Side-chain replacements in a minibinder against a Lysobacter acetyltransferase

The target is a GCN5-related N-acetyltransferase from Lysobacter.

Target sequence: MAAAPAPLSIRAYQLSDWPRLCDIHDRARLDELQRSAGVAAFRTLARTAHSEGLFDGRLDVAEVDGVVRGFVAFQRGSLNWLYVDPNSYRQGVGRALLRHAVAASGTAISTQALQGNEPAIALYRSEGFVEIERRSGRLAGCDEIAAIGVILELRR

Starting binder sequence: RRRRYRFRLYRRRGRNYVRIIDEDDDDDDVDTLYPYERVTIDGRPYLRVYVGNGLYFDYELDR

The predicted pose of the binder on its target:
Amino acid sequence: MAAAPAPLSIRAYQLSDWPRLCDIHDRARLDELQRSAGVAAFRTLARTAHSEGLFDGRLDVAEVDGVVRGFVAFQRGSLNWLYVDPNSYRQGVGRALLRHAVAASGTAISTQALQGNEPAIALYRSEGFVEIERRSGRLAGCDEIAAIGVILELRR
Amino acid sequence: RRRRYRFRLYRRRGRNYVRIIDEDDDDDDVDTLYPYERVTIDGRPYLRVYVGNGLYFDYELDR
Repeated sequence: MAAAPAPLSIRAYQLSDWPRLCDIHDRARLDELQRSAGVAAFRTLARTAHSEGLFDGRLDVAEVDGVVRGFVAFQRGSLNWLYVDPNSYRQGVGRALLRHAVAASGTAISTQALQGNEPAIALYRSEGFVEIERRSGRLAGCDEIAAIGVILELRR
Repeated sequence: RRRRYRFRLYRRRGRNYVRIIDEDDDDDDVDTLYPYERVTIDGRPYLRVYVGNGLYFDYELDR
């Protein structure tokens, strides 16, 4: 007999969450890159967070059973970071974080996904986001690897 | 024809931020500020704008 799902709560980031955010990002990012620009583009969250704006807006975490399972970073009008612990995939964590950011924004919101990251794109589309553009960009790394950003928007 | 962008540059707590405005859109109620840096590529100036998740775009600056 399946147990009821453990409750998920979303709260503001606390400094003590940092090691867990790094662990989540650094494992989930590899999955993302394997589907897109390749793992040679990998950099740790610790190396990129400050320069790439992780702390510039709201940073919130999802907890299940007191364990942080994912995080979202967003500003009014944009969702810039969304990562879920690979061990917690398909448990609604990403959708909960996405809905949280949409609700807290209160306005039209845009986001980006790397071309090839079909799980993320499918999640956004399932929540009403529409692709508006694909744009050539780059990922910061030793060789600055070419990437295509899929730009999606939710209008209210 | 290429899309035209307007860039509003801000300095907050010692850091450089940009708000990107599509010239075909008059709606200013979006408050997103992206970190940026100035770069020169083959002698031409660009804004390197970091949009999250490691991704950046280089926007060529008009003269």

All structures and outcomes here come from computational prediction, and none has been measured in an experiment.

The first candidate makes the replacements T32→S, Y34→Q and G52→T in the starting binder. Loop residue T32 hydrogen-bonds to the target's S78 and R76 backbone, while Y34 and G52 only graze the area around target N80. The combination is computed to be neutral, so the start remains the running best. S32 rests against target Q75 and S78 without the old hydrogen bonds, Q34 has no lasting contact, and T52 bonds to the target's N80 backbone. Gains and losses may cancel.

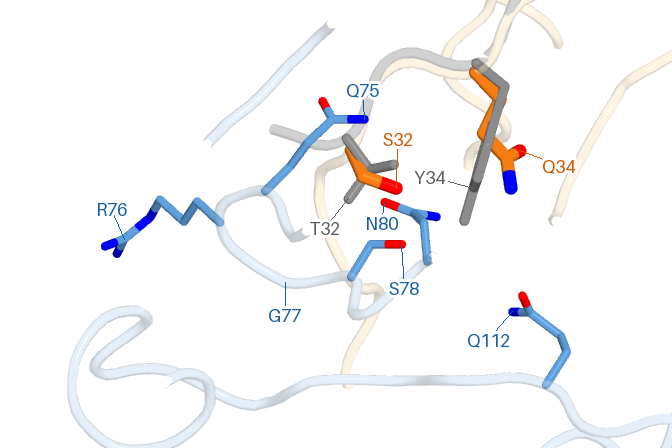
T32→S and Y34→Q near target Q75, R76, S78 and N80, with old side chains in gray, new ones in orange and target residues in blue. The close-ups each come from a single predicted structure, whose polar contacts are dashed; the text goes by what most predictions agree on, which may be fewer bonds.

Y59→G removes a ring on the binder's fifth strand that lies against target R135. This is computed to be unfavorable and is dropped. Glycine makes no steady contact, and binder F57 also loses touch with target I151. The tyrosine probably both covers the arginine and steadies the strand, which glycine would leave more flexible.

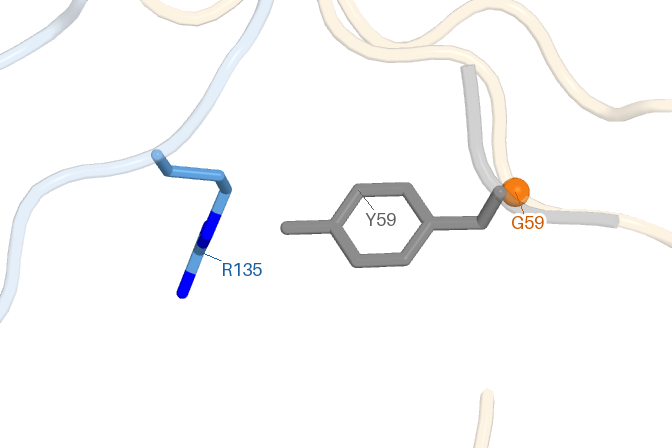
Y59→G beside target R135.

D29→E lengthens an acidic binder loop residue that brushes target T107. The computed effect is neutral, and D29 stays. Glutamate finds no stable partner, so the extra reach appears to offer nothing.

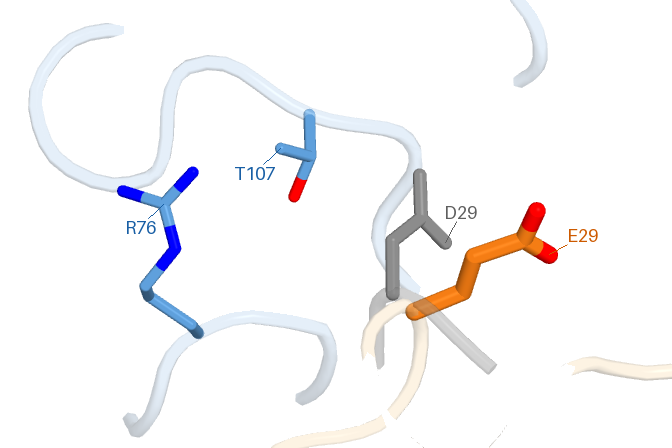
D29→E near target R76 and T107.

L33→I alters a binder loop residue whose backbone hydrogen-bonds to target Q75. It is computed to make little difference and is not kept. Isoleucine makes the same bond, as expected for a main-chain contact.

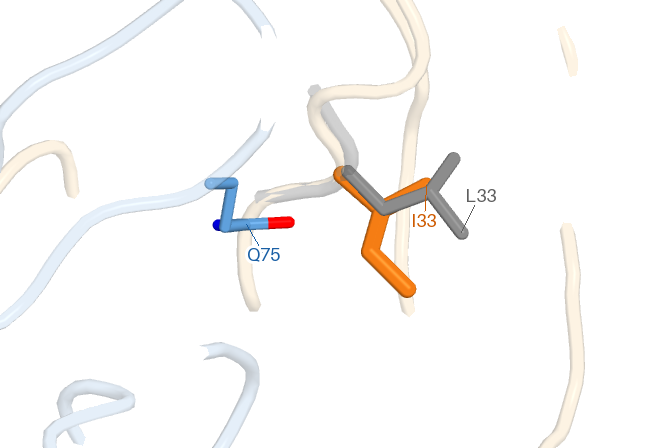
L33→I beside target Q75.

Y56→L changes a fifth-strand binder residue that pairs backbones with target R138, lies against target R138, L139 and A140, and hydrogen-bonds to target E144. The replacement is computed to be favorable and enters the running best. Leucine retains the pairing and packing with R138 but gives up the E144 bond. Elsewhere, binder D29 gains hydrogen bonds to target R76 and T107. The smaller side chain may let the binder settle in a way that suits that loop.

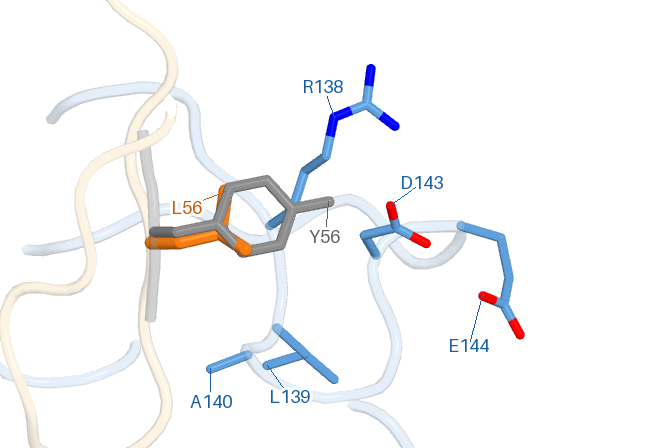
Y56→L among target R138, L139, A140 and E144.

The next candidate combines T32→L, G52→V and L55→Y. Binder T32 bonds to target R76 and S78, G52 skims target N80 and W81, and L55 sits against target Q112, L114 and G149. The set is computed to be strongly unfavorable and is discarded. The binder can no longer be placed reliably, so its new contacts are unknown. Crowding is plausible because every replacement adds bulk, but none can be singled out.

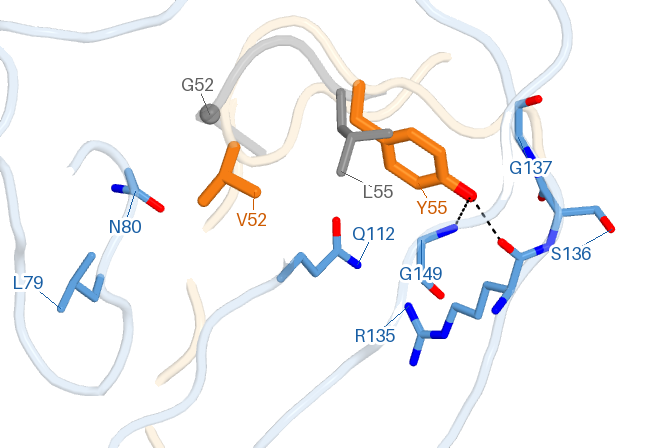
L55→Y and G52→V near target N80, Q112, G137 and G149.

Y5→I, Y34→F and Y59→I are tried together. The binder's Y5 hydrogen-bonds to target R135 and its Y59 leans on the same arginine, while Y34 lightly touches target S78 and N80. The result is computed to be strongly unfavorable, and the tyrosines stay. Neither isoleucine holds a contact, whereas F34 sits much as before. Losing the rings around R135 is the likeliest cause, in line with Y59→G.

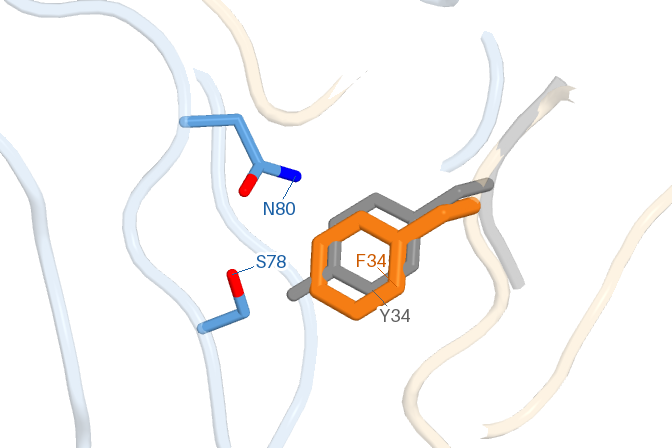
Y34→F beside target S78 and N80.

Another candidate joins Y5→I with R15→P and D58→F. Binder Y5 bonds to target R135, R15 bonds to the backbone of target H50, and D58 forms a salt bridge with target R138. This is computed to be strongly unfavorable and is set aside. I5 and P15 lose their partners, and F58 lies against R138 without balancing its charge. The lost polar contacts could all contribute, and proline may also disturb the binder's second strand.

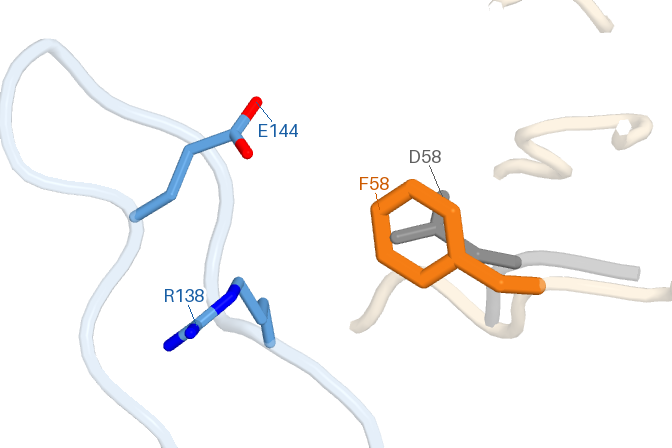
D58→F near target R138 and E144.

Y17→F comes paired with N53→D. Binder Y17 hydrogen-bonds to target D56, and loop residue N53 touches target W81 while bonding to the backbones of target N80, L82 and Q112. The pair is computed to be strongly unfavorable and is not kept. No dependable bound arrangement emerges. Both replacements remove hydrogen-bond donors, and aspartate would probably face backbone carbonyls with a negative charge, but their effects cannot be separated.

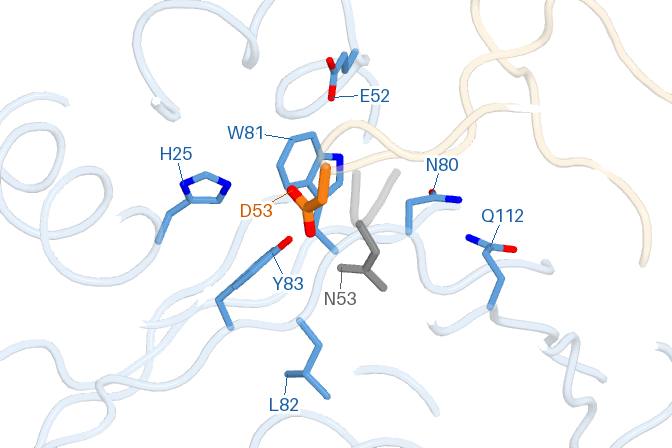
N53→D, overlaid on the earlier design's pose, near target N80, W81, L82 and Q112.

R48→N replaces an arginine on the binder's fourth strand that forms a salt bridge with target D143 and lies near the like charge of target R138. On its own, it is computed to be strongly unfavorable, so R48 stays. The binder's position becomes uncertain. A short, neutral side chain presumably cannot serve this acidic spot, and the salt bridge seems to outweigh any repulsion from R138.

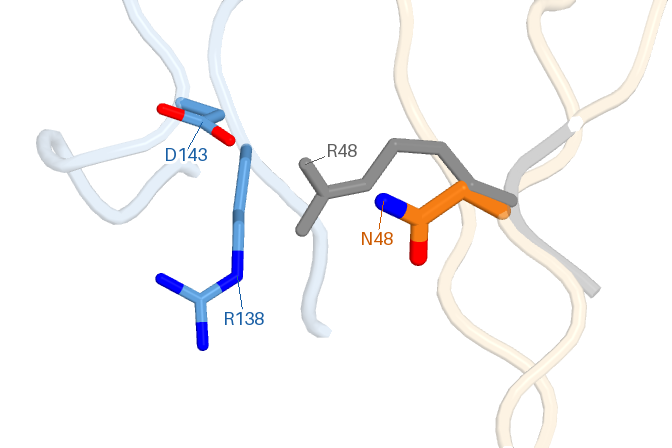
R48→N, overlaid on the earlier design's pose, with target R138 and D143.

V30→S, Y50→P and N53→M form the next candidate. Binder V30 grazes target R76, Y50 rests on target E52 and A140, and N53 bonds to the target backbone at N80, L82 and Q112. The set is computed to be favorable, and all of it joins the running best. S30 bonds to the target's R76 backbone, and P50 still touches E52. M53 keeps the backbone pairing with N80, adds a backbone bond to target R29, and lies along target W81, L82 and Y83. A flexible nonpolar chain plausibly suits that largely aromatic patch, though the credit may be shared.

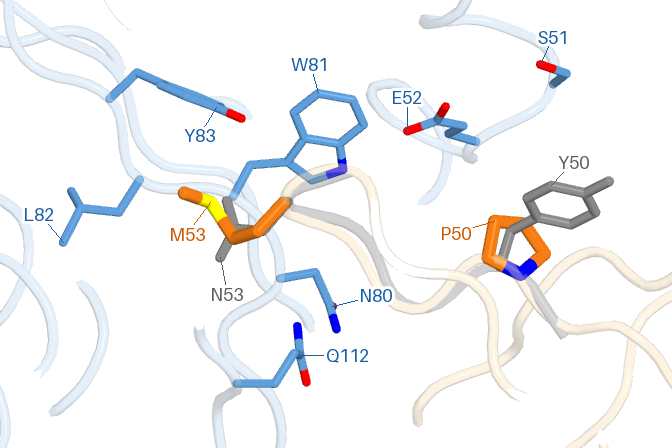
N53→M and Y50→P near target E52, N80, W81, L82 and Y83.

V51→I, M53→F and F57→S follow. Binder V51 contacts target N80 and Q112, M53 covers target W81 to Y83, and F57 lies on target R135, G137, G149 and I151. The candidate is computed to be neutral and is not adopted. I51 keeps its backbone bond to N80, F53 spreads its packing to N80 and Q112, and S57 trades the ring's packing for a hydrogen bond to R135. Wider coverage at one site may offset the loss at another.

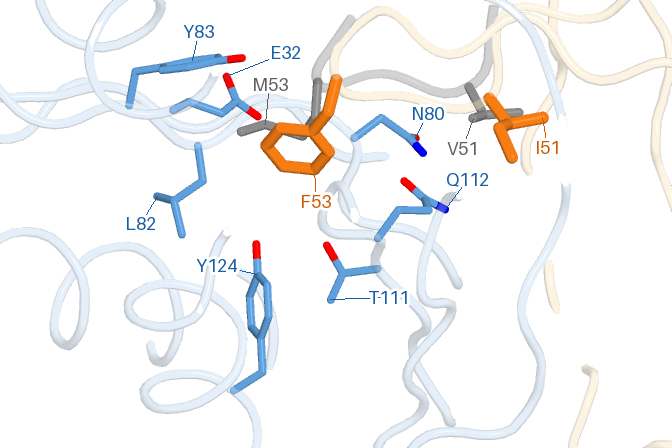
M53→F and V51→I near target N80, L82, Y83 and Q112.

R8→E reverses a charge on the binder's first strand, where the arginine has no persistent target contact. The change is computed to be neutral, and R8 remains. Glutamate makes no contact either, which probably explains the indifference.

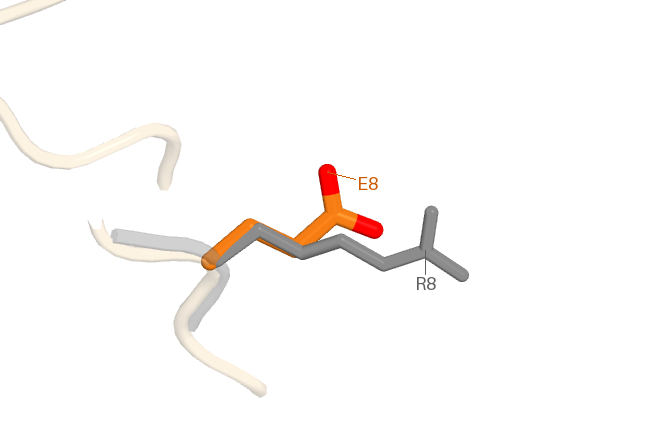
R8→E, with no target residue close enough to draw.

D31→L replaces a binder loop residue that meets target R76 through backbone pairing, packing and a salt bridge. The computed outcome is about even, leaving D31 in place. Leucine preserves the pairing and packing, which suggests that this salt bridge is dispensable.

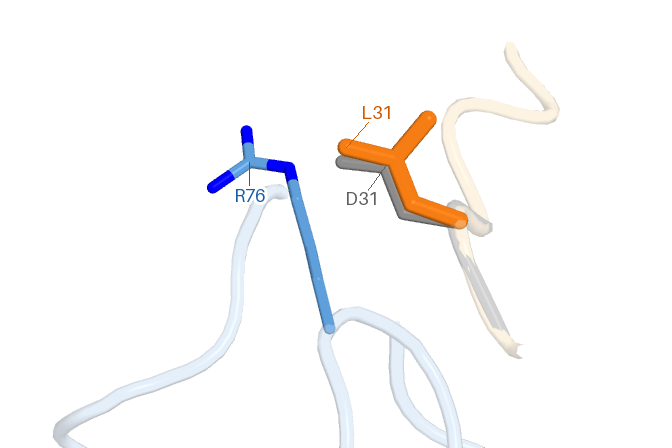
D31→L beside target R76.

L33→T, R48→E and Y59→E are made together. The binder's L33 backbone bonds to target Q75, R48 pairs with target D143, and Y59 rests on target R135. The combination is computed to be strongly unfavorable and is dropped. The modelled complex is too uncertain to show contacts. E48 would be expected to repel D143, and removing either R48 or Y59 is already costly alone, so these are the likely causes.

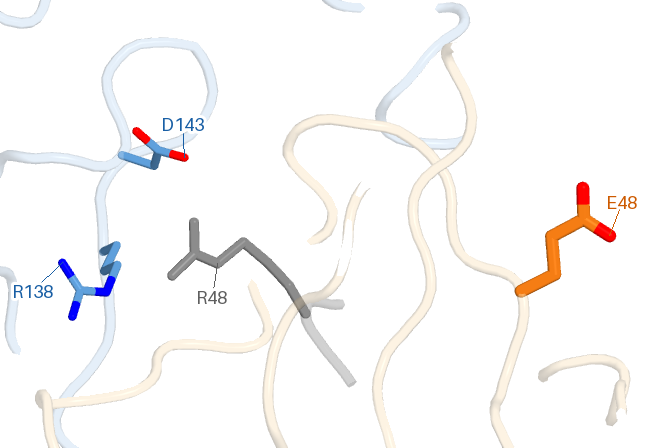
R48→E, overlaid on the earlier design's pose, near target R138 and D143.

The next candidate pairs L9→F with T32→A. Binder L9, on the first strand, has no regular target contact, while T32 touches target Q75 and bonds to target R76 and S78. The pair is computed to be favorable and is carried into the running best. F9 stays off the interface, and A32 touches only Q75. Binder Y34 gains a hydrogen bond to S78, and binder R3 a salt bridge to target E133. Alanine may free S78 for the tyrosine, or phenylalanine may firm up the binder's fold; the contacts do not settle which.

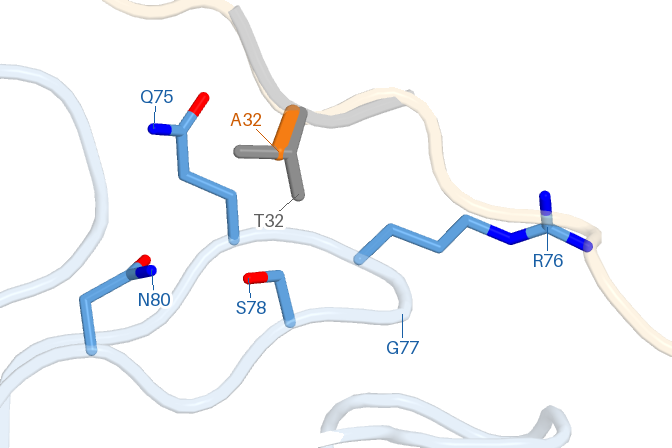
T32→A near target Q75, R76, S78 and N80.

G54→Y and L55→M alter the entry to the binder's fifth strand. G54 pairs backbones with target A140, and L55 nestles against target Q112, L114 and G149. Together they are computed to be strongly unfavorable, and neither is kept. The prediction gives no trustworthy placement. The loop may need glycine's small size and backbone freedom, or the neighboring site may need leucine's shape.

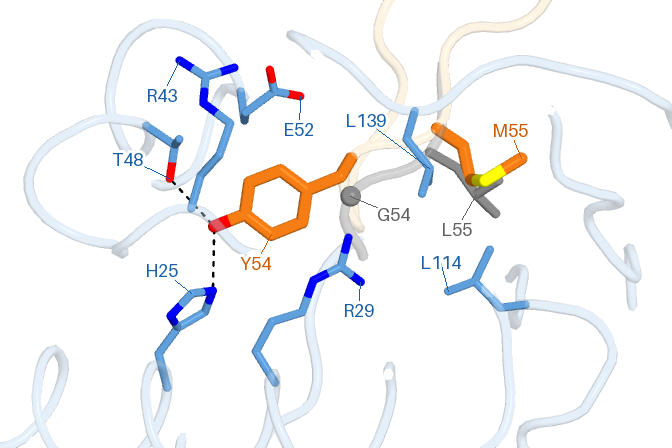
G54→Y and L55→M near target R29, E52, L114 and L139.

R15→K is tried with D29→Y. Binder R15 bonds to the backbones of target H50 and S51, and D29 bonds to target R76 and T107. The candidate is computed to be neutral, so the running best stands. K15 keeps the H50 contacts and adds a salt bridge to target D56. Y29 spreads over target G77, A108, I109 and R155 and bonds to target E153. Contacts lost elsewhere, including binder D58's backbone bond to target R135, may offset these additions.

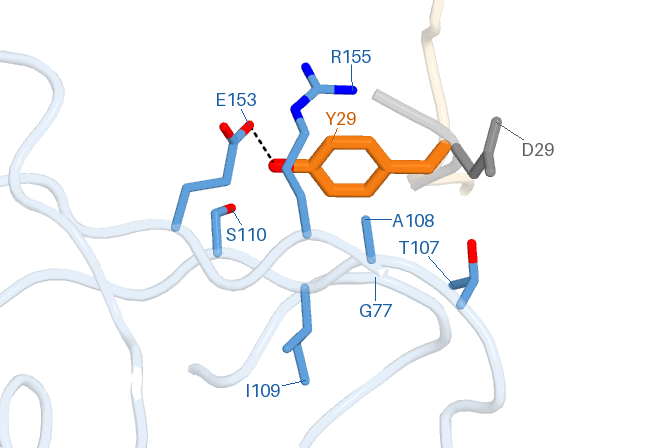
D29→Y among target G77, A108, I109, E153 and R155.

The overall best design carries L9→F, V30→S, T32→A, Y50→P, N53→M and Y56→L, and is computed to be far more favorable than the start, with a confidently predicted interface.

Final binder sequence: RRRRYRFRFYRRRGRNYVRIIDEDDDDDDSDALYPYERVTIDGRPYLRVPVGMGLLFDYELDR

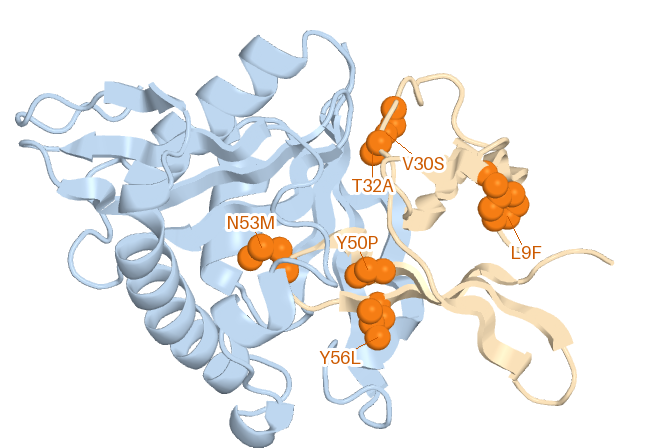
The whole final complex, with the target in pale blue, the binder in pale orange and side chains that differ from the start as orange spheres.

The predictions favor a binder whose residues 48 to 59 carry much of the interface, pairing backbones with target N80, R138 and A140. The clearest preferences come from single replacements: arginine at binder position 48 facing target D143, leucine over tyrosine at 56 against target R138, and a tyrosine ring at 59 on target R135. Combined replacements suggest, less firmly, a sizeable nonpolar side chain at binder position 53 for target W81 to Y83, and keeping the binder's G54, L55 and Y5. The binder's Y17 and D58 are also worth retaining for their polar contacts, though neither is tested alone.

The binder loop from 29 to 34, which runs along target Q75 to S78, is more tolerant, probably because it relies partly on backbone bonds. The best design has small residues there at 30 and 32. The predictions argue against removing or reversing the binder's charge at 48 and against stripping the rings beside target R135, and more tentatively against an acid at binder position 53, proline at 15, or bulky aromatics at 54 and 55.